How does a small protein grip a mostly helical surface where oily side chains lie among acidic and basic ones? It has to displace water from the former while leaving the latter either wet or suitably partnered. That is the problem posed by the UPF0236 family transposase-like protein of Limosilactobacillus gastricus.

The target sequence, possibly one domain of the protein: MNSLTDFITSLDNIDSLYDLENEVIKGMQRLFRVVVGTYLEALDDYIFNTKQDGYQVINRQPRTINFAFGEVGFKRRYYLYPDGKKGFFLDKKLKLEGKKRLSPYLRSVIASLS

Our starting binder, with 67 residues and two helices: GSMSREELLKQILEKYKKMVELLEEAQEIKSDSDSESIESVAKIMEIIPEIIELAIEAYSLFQQLLA

Folding the sequences together gives this model.
């Protein structure tokens, strides 16, 4: 959160109408990257708490996904599935396997959960 | 009614500050020792839609600023 804290400090120092619109855009993009990453990790925890028997957690591994507002990093669980295959339950549930970008789809998924 | 550029910027900044406050709350829950519990996850998942709604509102105001 250091970069977000730095941006917030910058916003508190804005004292003129000449503030740069680009700094607001950059700050918003940075915030969305953190928000989406936090949401994806919470969804991974939700899956862990609600999964059926037979899924075993092996470890947590990092991933990144590109959105219109930038690259989002997050960690999620790597599983041994009941059929003996391995994979990321989160990625399968969100249909993210092999995909690098999913901004409009993720927005739709977020809206459907609320 | 149209808002002045100054009023638009002020409202964008206030919504951004509220979003940051909510995100900090969610991150604090995530850092707790029982953060993986269904109760902790549920609290975070209640917070995120509020952030998204504020983001949509801020984006709308920002489009007015650029017009």
């Amino acid at each position: 959160m250091n970069s977000l804290t730095d941006f917030i400090t910058s916003l508190d120092n804005i004292d003129s109408l000449y503030d740069l619109e680009n700094e607001v855009i950059k700050g918003m993009q940075r915030l969305f990257r953190v928000v989406v990453g936090t949401y994806l990790e919470a969804l991974d925890d939700y899956i862990f708490n609600t999964k059926q028997d037979g899924y075993q957690v092996i470890n947590r591994q990092p991933r990144t996904i590109n959105f219109a507002f930038g690259e989002v990093g997050f960690k999620r669980r790597y599983y041994l599935y009941p059929d003996g295959k391995k994979g990321f339950f989160l990625d399968k549930k969100l249909k993210l396997e092999g995909k690098k970008r999913l901004s409009p789809y993720l927005r739709s998924v977020i809206a459907s959960l609320s | 009614g149209s808002m002045s550029r100054e009023e638009l910027l002020k409202q964008i900044l206030e919504k951004y500050k509220k979003m940051v406050e909510l995100l900090e709350e969610a991150q604090e829950i995530k850092s707790d020792s029982d953060s993986e519990s269904i109760e902790s996850v549920a609290k975070i998942m209640e917070i995120i839609p509020e952030i998204i709604e504020l983001a949509i509102e801020a984006y709308s105001l920002f489009q007015q600023l650029l017009a």

Every structure here is predicted, and every verdict on binding is computed from those structures rather than measured. Each design applies script-chosen swaps to the baseline, the best binder so far.

Which better describes the K30G design: a stronger binder than the baseline, or a weaker one?

Prediction: A far weaker one. In the binder's first helix, Lys30 forms a salt bridge with target Glu41. With glycine there, the binder cannot be placed reliably. Glycine removes the charge and tends to destabilize helices, so either effect could be responsible.

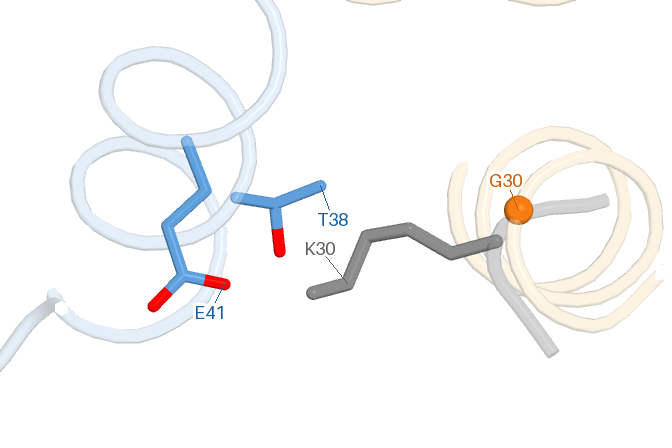
K30G beside target Thr38 and Glu41, with the old side chain gray, the new one orange and the target's residues blue. Each close-up shows one of several predicted models, with close polar atoms joined by dashes; the text goes by what most predictions agree on, which may be fewer bonds.

Would E24D compromise the binder's hold on the target?

Prediction: Unlikely; the hold stays about the same. Binder Glu24, in the first helix, rests against target Met1, while the shorter aspartate finds no lasting partner. That contact seems dispensable, and the baseline stands.

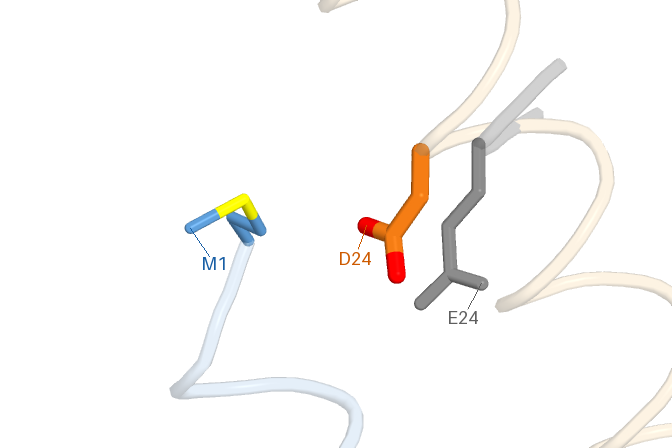
E24D near target Met1.

Suppose we drop M45F from the panel. Would we miss a better binder?

Prediction: Yes; it binds better. Met45, on the binder's second helix, only grazes target Tyr39, Ala42, Leu43 and Tyr46. Phenylalanine settles against them all, suggesting that a broad, rigid ring fills this hydrophobic patch better than a flexible chain. M45F joins the baseline.

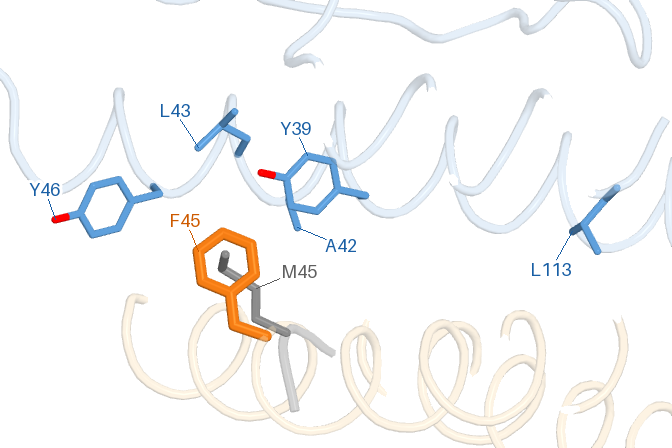
M45F among target Tyr39, Ala42, Leu43 and Tyr46.

Does I51V reduce the binder's affinity?

Prediction: No, it leaves it about as is. Although a carbon smaller, valine at this second-helix position still reaches target Val35. We keep isoleucine in the baseline.

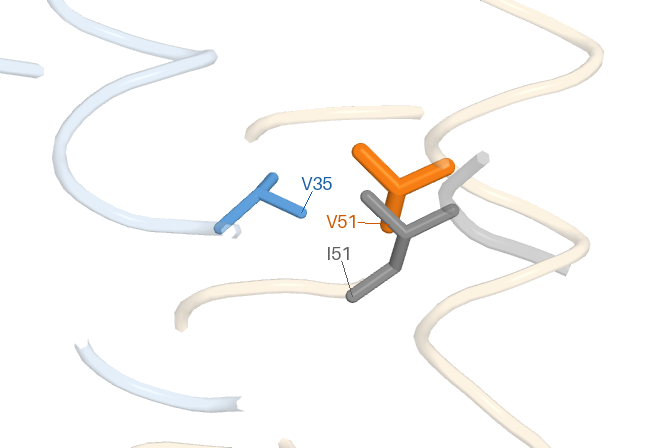
I51V beside target Val35.

With L9F, I38L and L65A together, is the binder stronger or weaker?

Prediction: Stronger. Binder Phe9 lies against target Val24, whereas leucine meets target Leu20 and Glu21. Binder Leu38 preserves the contacts with target Tyr46 and Asn49, and Ala65 gives up a faint touch on target Glu21. The ring may offer better hydrophobic cover, but no swap can be credited alone. All three carry forward.

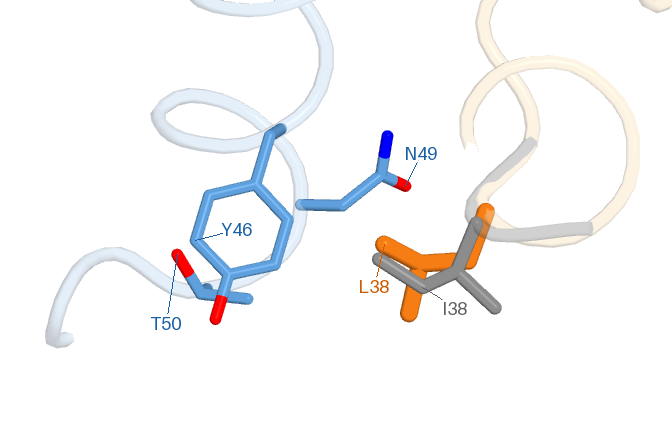
I38L with target Tyr46, Asn49 and Thr50.

Would Y16L with A55G loosen the binder's grip?

Prediction: Unlikely; it would probably tighten. Binder Leu16 keeps tyrosine's packing against target Met28 and Leu31 but loses its hydrogen bond to the backbone of target Gly27. Binder Gly55 only brushes target Phe32, where alanine sits snugly.

Elsewhere, binder Lys17 gains a salt bridge to target Asp12, Leu23 meets target Leu4, and Glu24 hydrogen-bonds to target Thr5. Perhaps less bulk lets the first helix reseat. Both swaps enter the baseline.

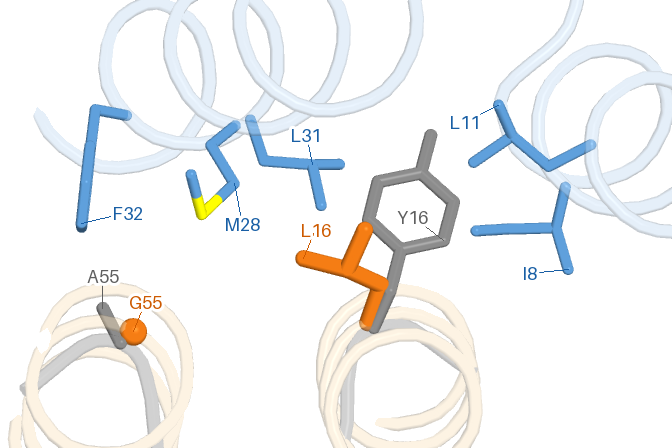
Y16L and A55G near target Met28, Leu31 and Phe32, with the old binder laid onto the new pose.

If we set aside the design carrying A26R, Q27I and Y59F, do we lose a better binder?

Prediction: No; binding declines sharply. Binder Arg26 hydrogen-bonds to target Thr38, which alanine scarcely reaches, while Ile27 forfeits glutamine's bond to that same residue. Either ring at binder position 59 contacts target Met28. These exchanges do not explain so large a drop.

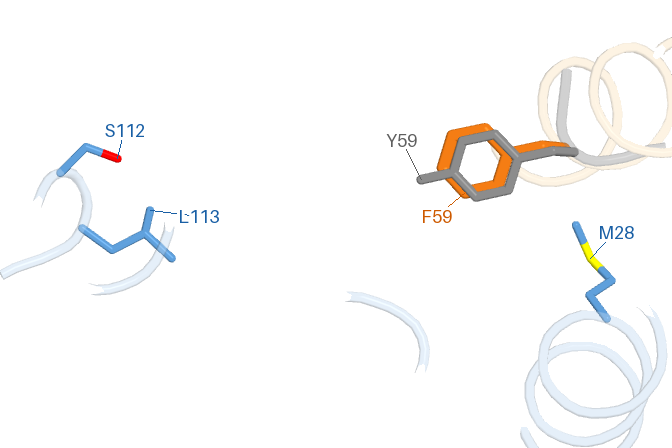
Y59F with target Met28, Ser112 and Leu113.

Do R5K, L16V and E24Y together reduce affinity?

Prediction: Yes, they reduce it. Binder Lys5 loses arginine's glancing contact with target Glu21. Binder Tyr24 still hydrogen-bonds to target Thr5 and adds packing on target Leu4. Binder Val16 meets target Phe7 instead of Met28 and Leu31; its shorter reach is a plausible, unproven cause.

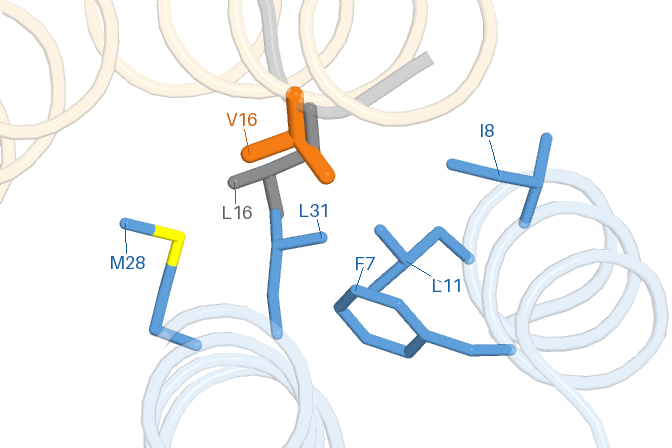
L16V among target Phe7, Met28 and Leu31.

Is the I52K design a stronger binder than the baseline, or a weaker one?

Prediction: A much weaker one. Ile52, in the binder's second helix, nestles against target Leu106 and Val109, whereas lysine makes no stable contact. This greasy patch probably offers a charge nothing in return for shedding its water.

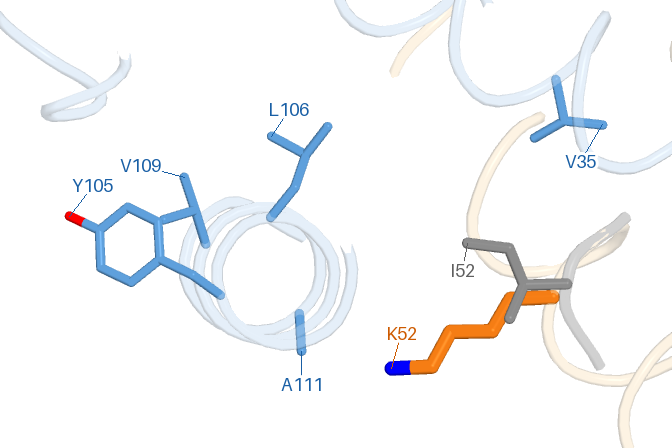
I52K near target Val35, Tyr105, Leu106 and Val109.

Would I51V, made on the present baseline, compromise the hold?

Prediction: Unlikely; this time it tightens. Valine contacts target Val35 just as isoleucine does, and the distant binder Phe9 gains contact with target Glu21. Since the same swap was neutral earlier, its benefit seems to depend on the intervening changes. I51V now carries forward.

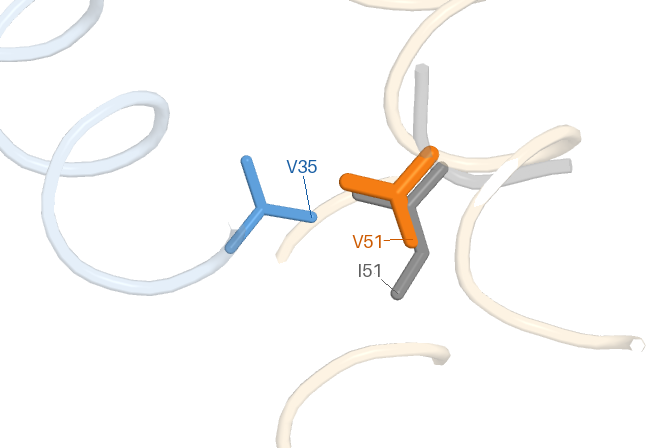
I51V next to target Val35.

Would discarding the L23V and I52K pair mean missing a better binder?

Prediction: No; binding falls steeply. Binder Val23 retains target Leu4 and Val34 but loses leucine's contact with target Val35. Binder Lys52 abandons isoleucine's packing, here against target Val35, Tyr105 and Leu106. Given its earlier result, I52K alone could account for the fall.

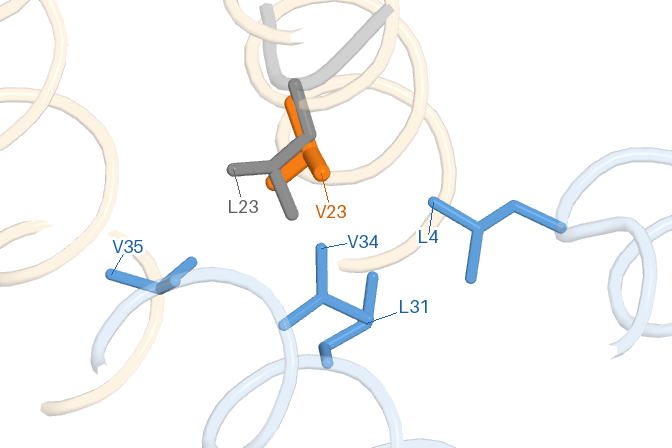
L23V with target Leu4, Leu31, Val34 and Val35.

Does combining S37T, I52K and I56K lower affinity?

Prediction: Yes, it does. Binder Lys52 leaves isoleucine's hydrophobic patch and hydrogen-bonds to the backbone of target Ile110 and Ala111. Binder Lys56 trades faint contacts with target Phe32 and Tyr105 for target Ser114, while Thr37, like serine, skims target Asn49. The new partners apparently do not repay the lost packing.

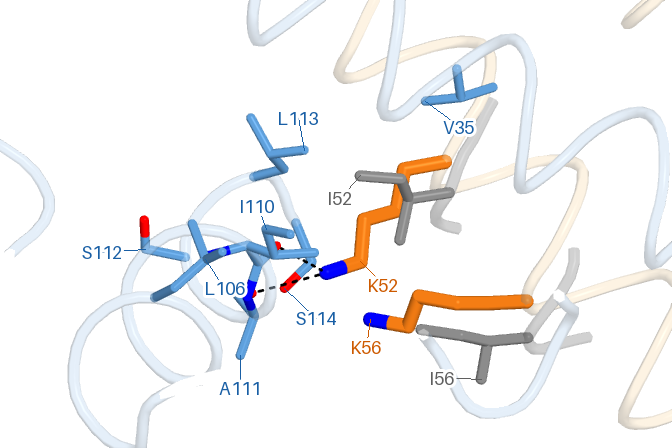
I52K and I56K near target Val35, Leu106, Ile110, Ala111 and Ser114.

Which describes Q11A with L23V: stronger than the baseline, or weaker?

Prediction: Weaker. Binder position 11 has no steady partner either way, while Val23 again falls short of target Val35. Binder Arg5 also loses its salt bridge to target Glu21, and Phe9 slips off target Glu21 and Val24. Shortening Leu23 is the likelier cause, though it is not isolated.

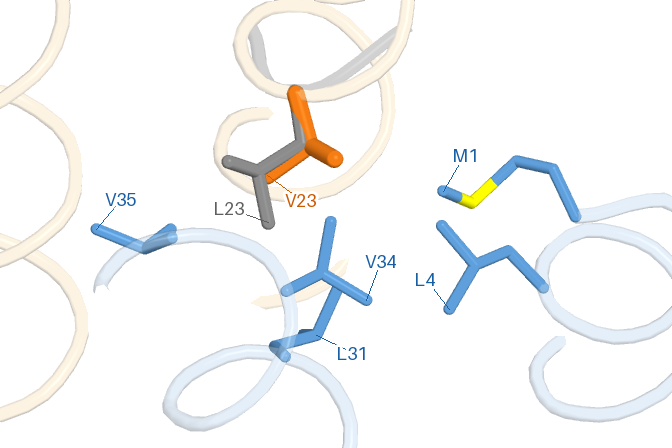
L23V among target Met1, Leu4, Val34 and Val35.

Would I52Y compromise the binder's hold?

Prediction: Unlikely; the hold probably stays the same. Binder Ile52 rests on target Val35, Tyr105 and Leu106, while tyrosine lies against target Phe32, Ile110 and Ser114. Binder Ile48 also picks up target Leu113. The uncharged ring seems to replace one set of largely hydrophobic contacts with a comparable one. The baseline keeps isoleucine.

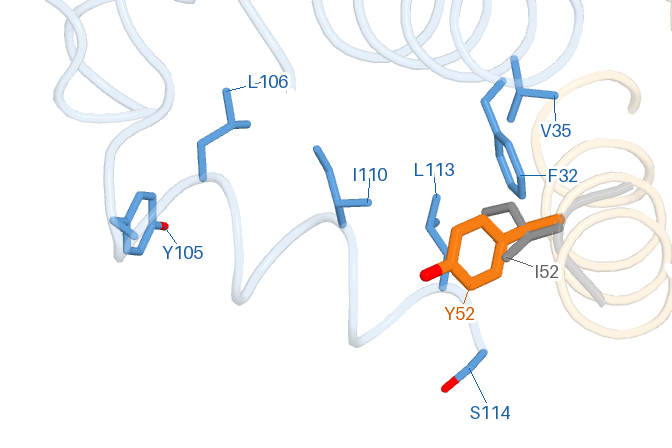
I52Y among target Phe32, Val35, Tyr105, Leu106, Ile110 and Ser114.

If we leave L23V with I56K off the panel, do we miss a better binder?

Prediction: No; binding declines. Binder Lys56 loses isoleucine's light touch on target Phe32 and Tyr105. Binder Val23 misses target Val35, and binder Arg5 and Phe9 again lose contacts around target Glu21 and Val24. The repetition suggests that leucine's reach helps seat the whole first helix.

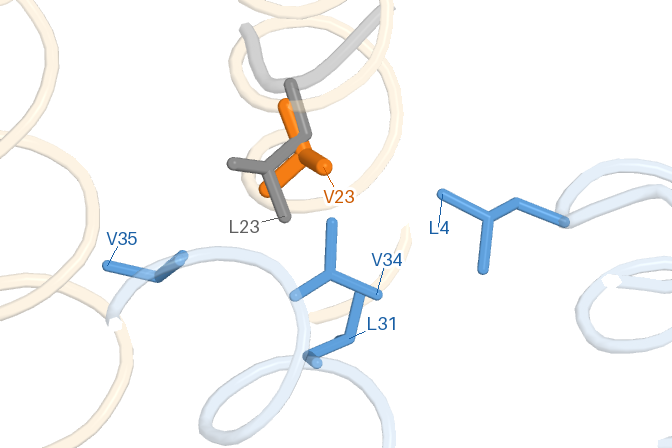
L23V beside target Leu4, Leu31, Val34 and Val35.

Do R5K and F62L together reduce affinity?

Prediction: No, they leave it about as is. Binder Lys5 preserves arginine's salt bridge to target Glu21 and adds contact with target Leu17. Binder Leu62, in the second helix, keeps target Ile25 and Met28 but gives up the ring's contacts with target Glu21 and Val24. Gain and loss may cancel, and the baseline stands.

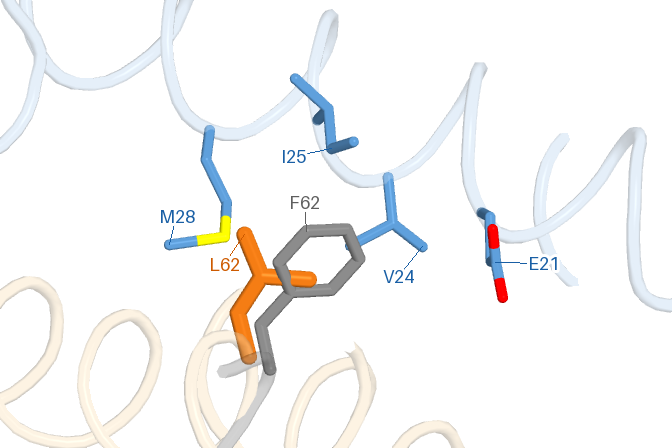
F62L with target Glu21, Val24, Ile25 and Met28.

With S31N and S37T, is the binder stronger or weaker?

Prediction: Neither; it binds equivalently. Binder position 31, in the first helix, has no lasting partner as serine or asparagine, and position 37, in the loop, only grazes target Asn49 either way. Mild polar swaps at the fringe apparently matter little, and neither is kept.

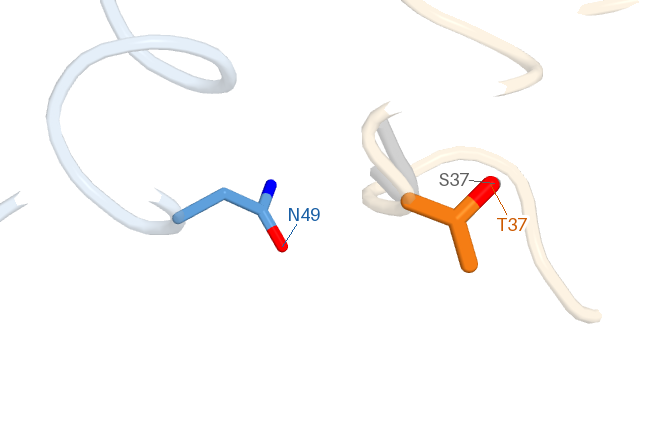
S37T near target Asn49.

Would A26G, K30Y and L38I together loosen the grip?

Prediction: Yes, severely, and the binder can no longer be placed with confidence. In the baseline, binder Ala26 brushes target Thr38, Lys30 pairs with target Glu41, and Leu38 lies against target Tyr46 and Asn49. Isoleucine at 38 makes those same contacts in the starting binder, so suspicion falls on the missing charge, a helix-loosening glycine, or both.

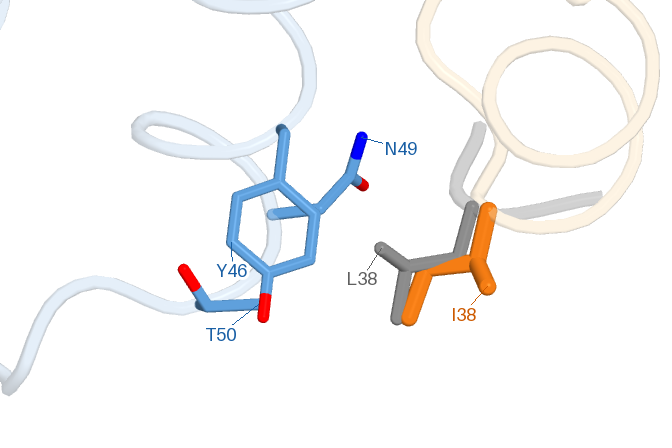
L38I with target Tyr46, Asn49 and Thr50.

The best design overall carries L9F, Y16L, I38L, M45F, I51V, A55G and L65A. It is predicted to bind far better than the starting binder, through a confidently modelled interface.

Its sequence: GSMSREELFKQILEKLKKMVELLEEAQEIKSDSDSESLESVAKIFEIIPEVIELGIEAYSLFQQALA

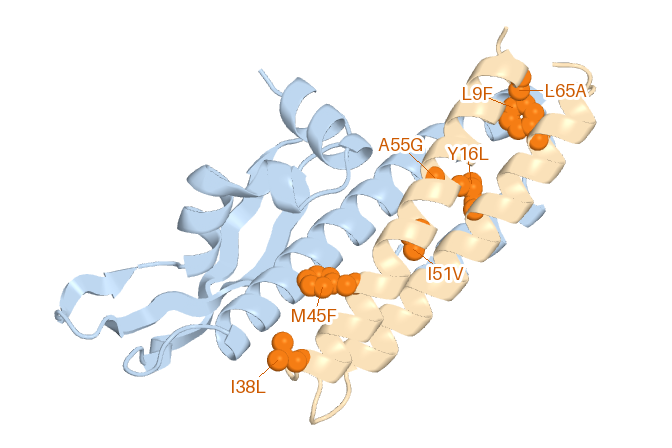
The whole final complex, with the target pale blue, the binder pale orange and the side chains that differ from the start as orange spheres.

So what does this target want from a binder? The predictions favor a hydrophobic face spanning both binder helices. On the second, they favor an aromatic ring at 45 against target Tyr39, Ala42, Leu43 and Tyr46, a compact valine at 51 in the final setting, and isoleucine or tyrosine at 52. Aliphatic side chains at 38, 41, 44 and 48 and phenylalanine or leucine at 62 extend that face. On the first helix, they favor phenylalanine at 9 and leucines at 16 and 23, though that evidence comes from combined swaps.

Around this face, the favored model pairs charges: binder Lys30 with target Glu41, binder Arg5 with target Glu21, binder Lys17 with target Asp12, and binder Glu36 with target Arg60 and Arg77. The predictions argue most clearly against replacing binder Lys30 or putting lysine at 52, and more tentatively against shortening binder Leu16 or Leu23 to valine.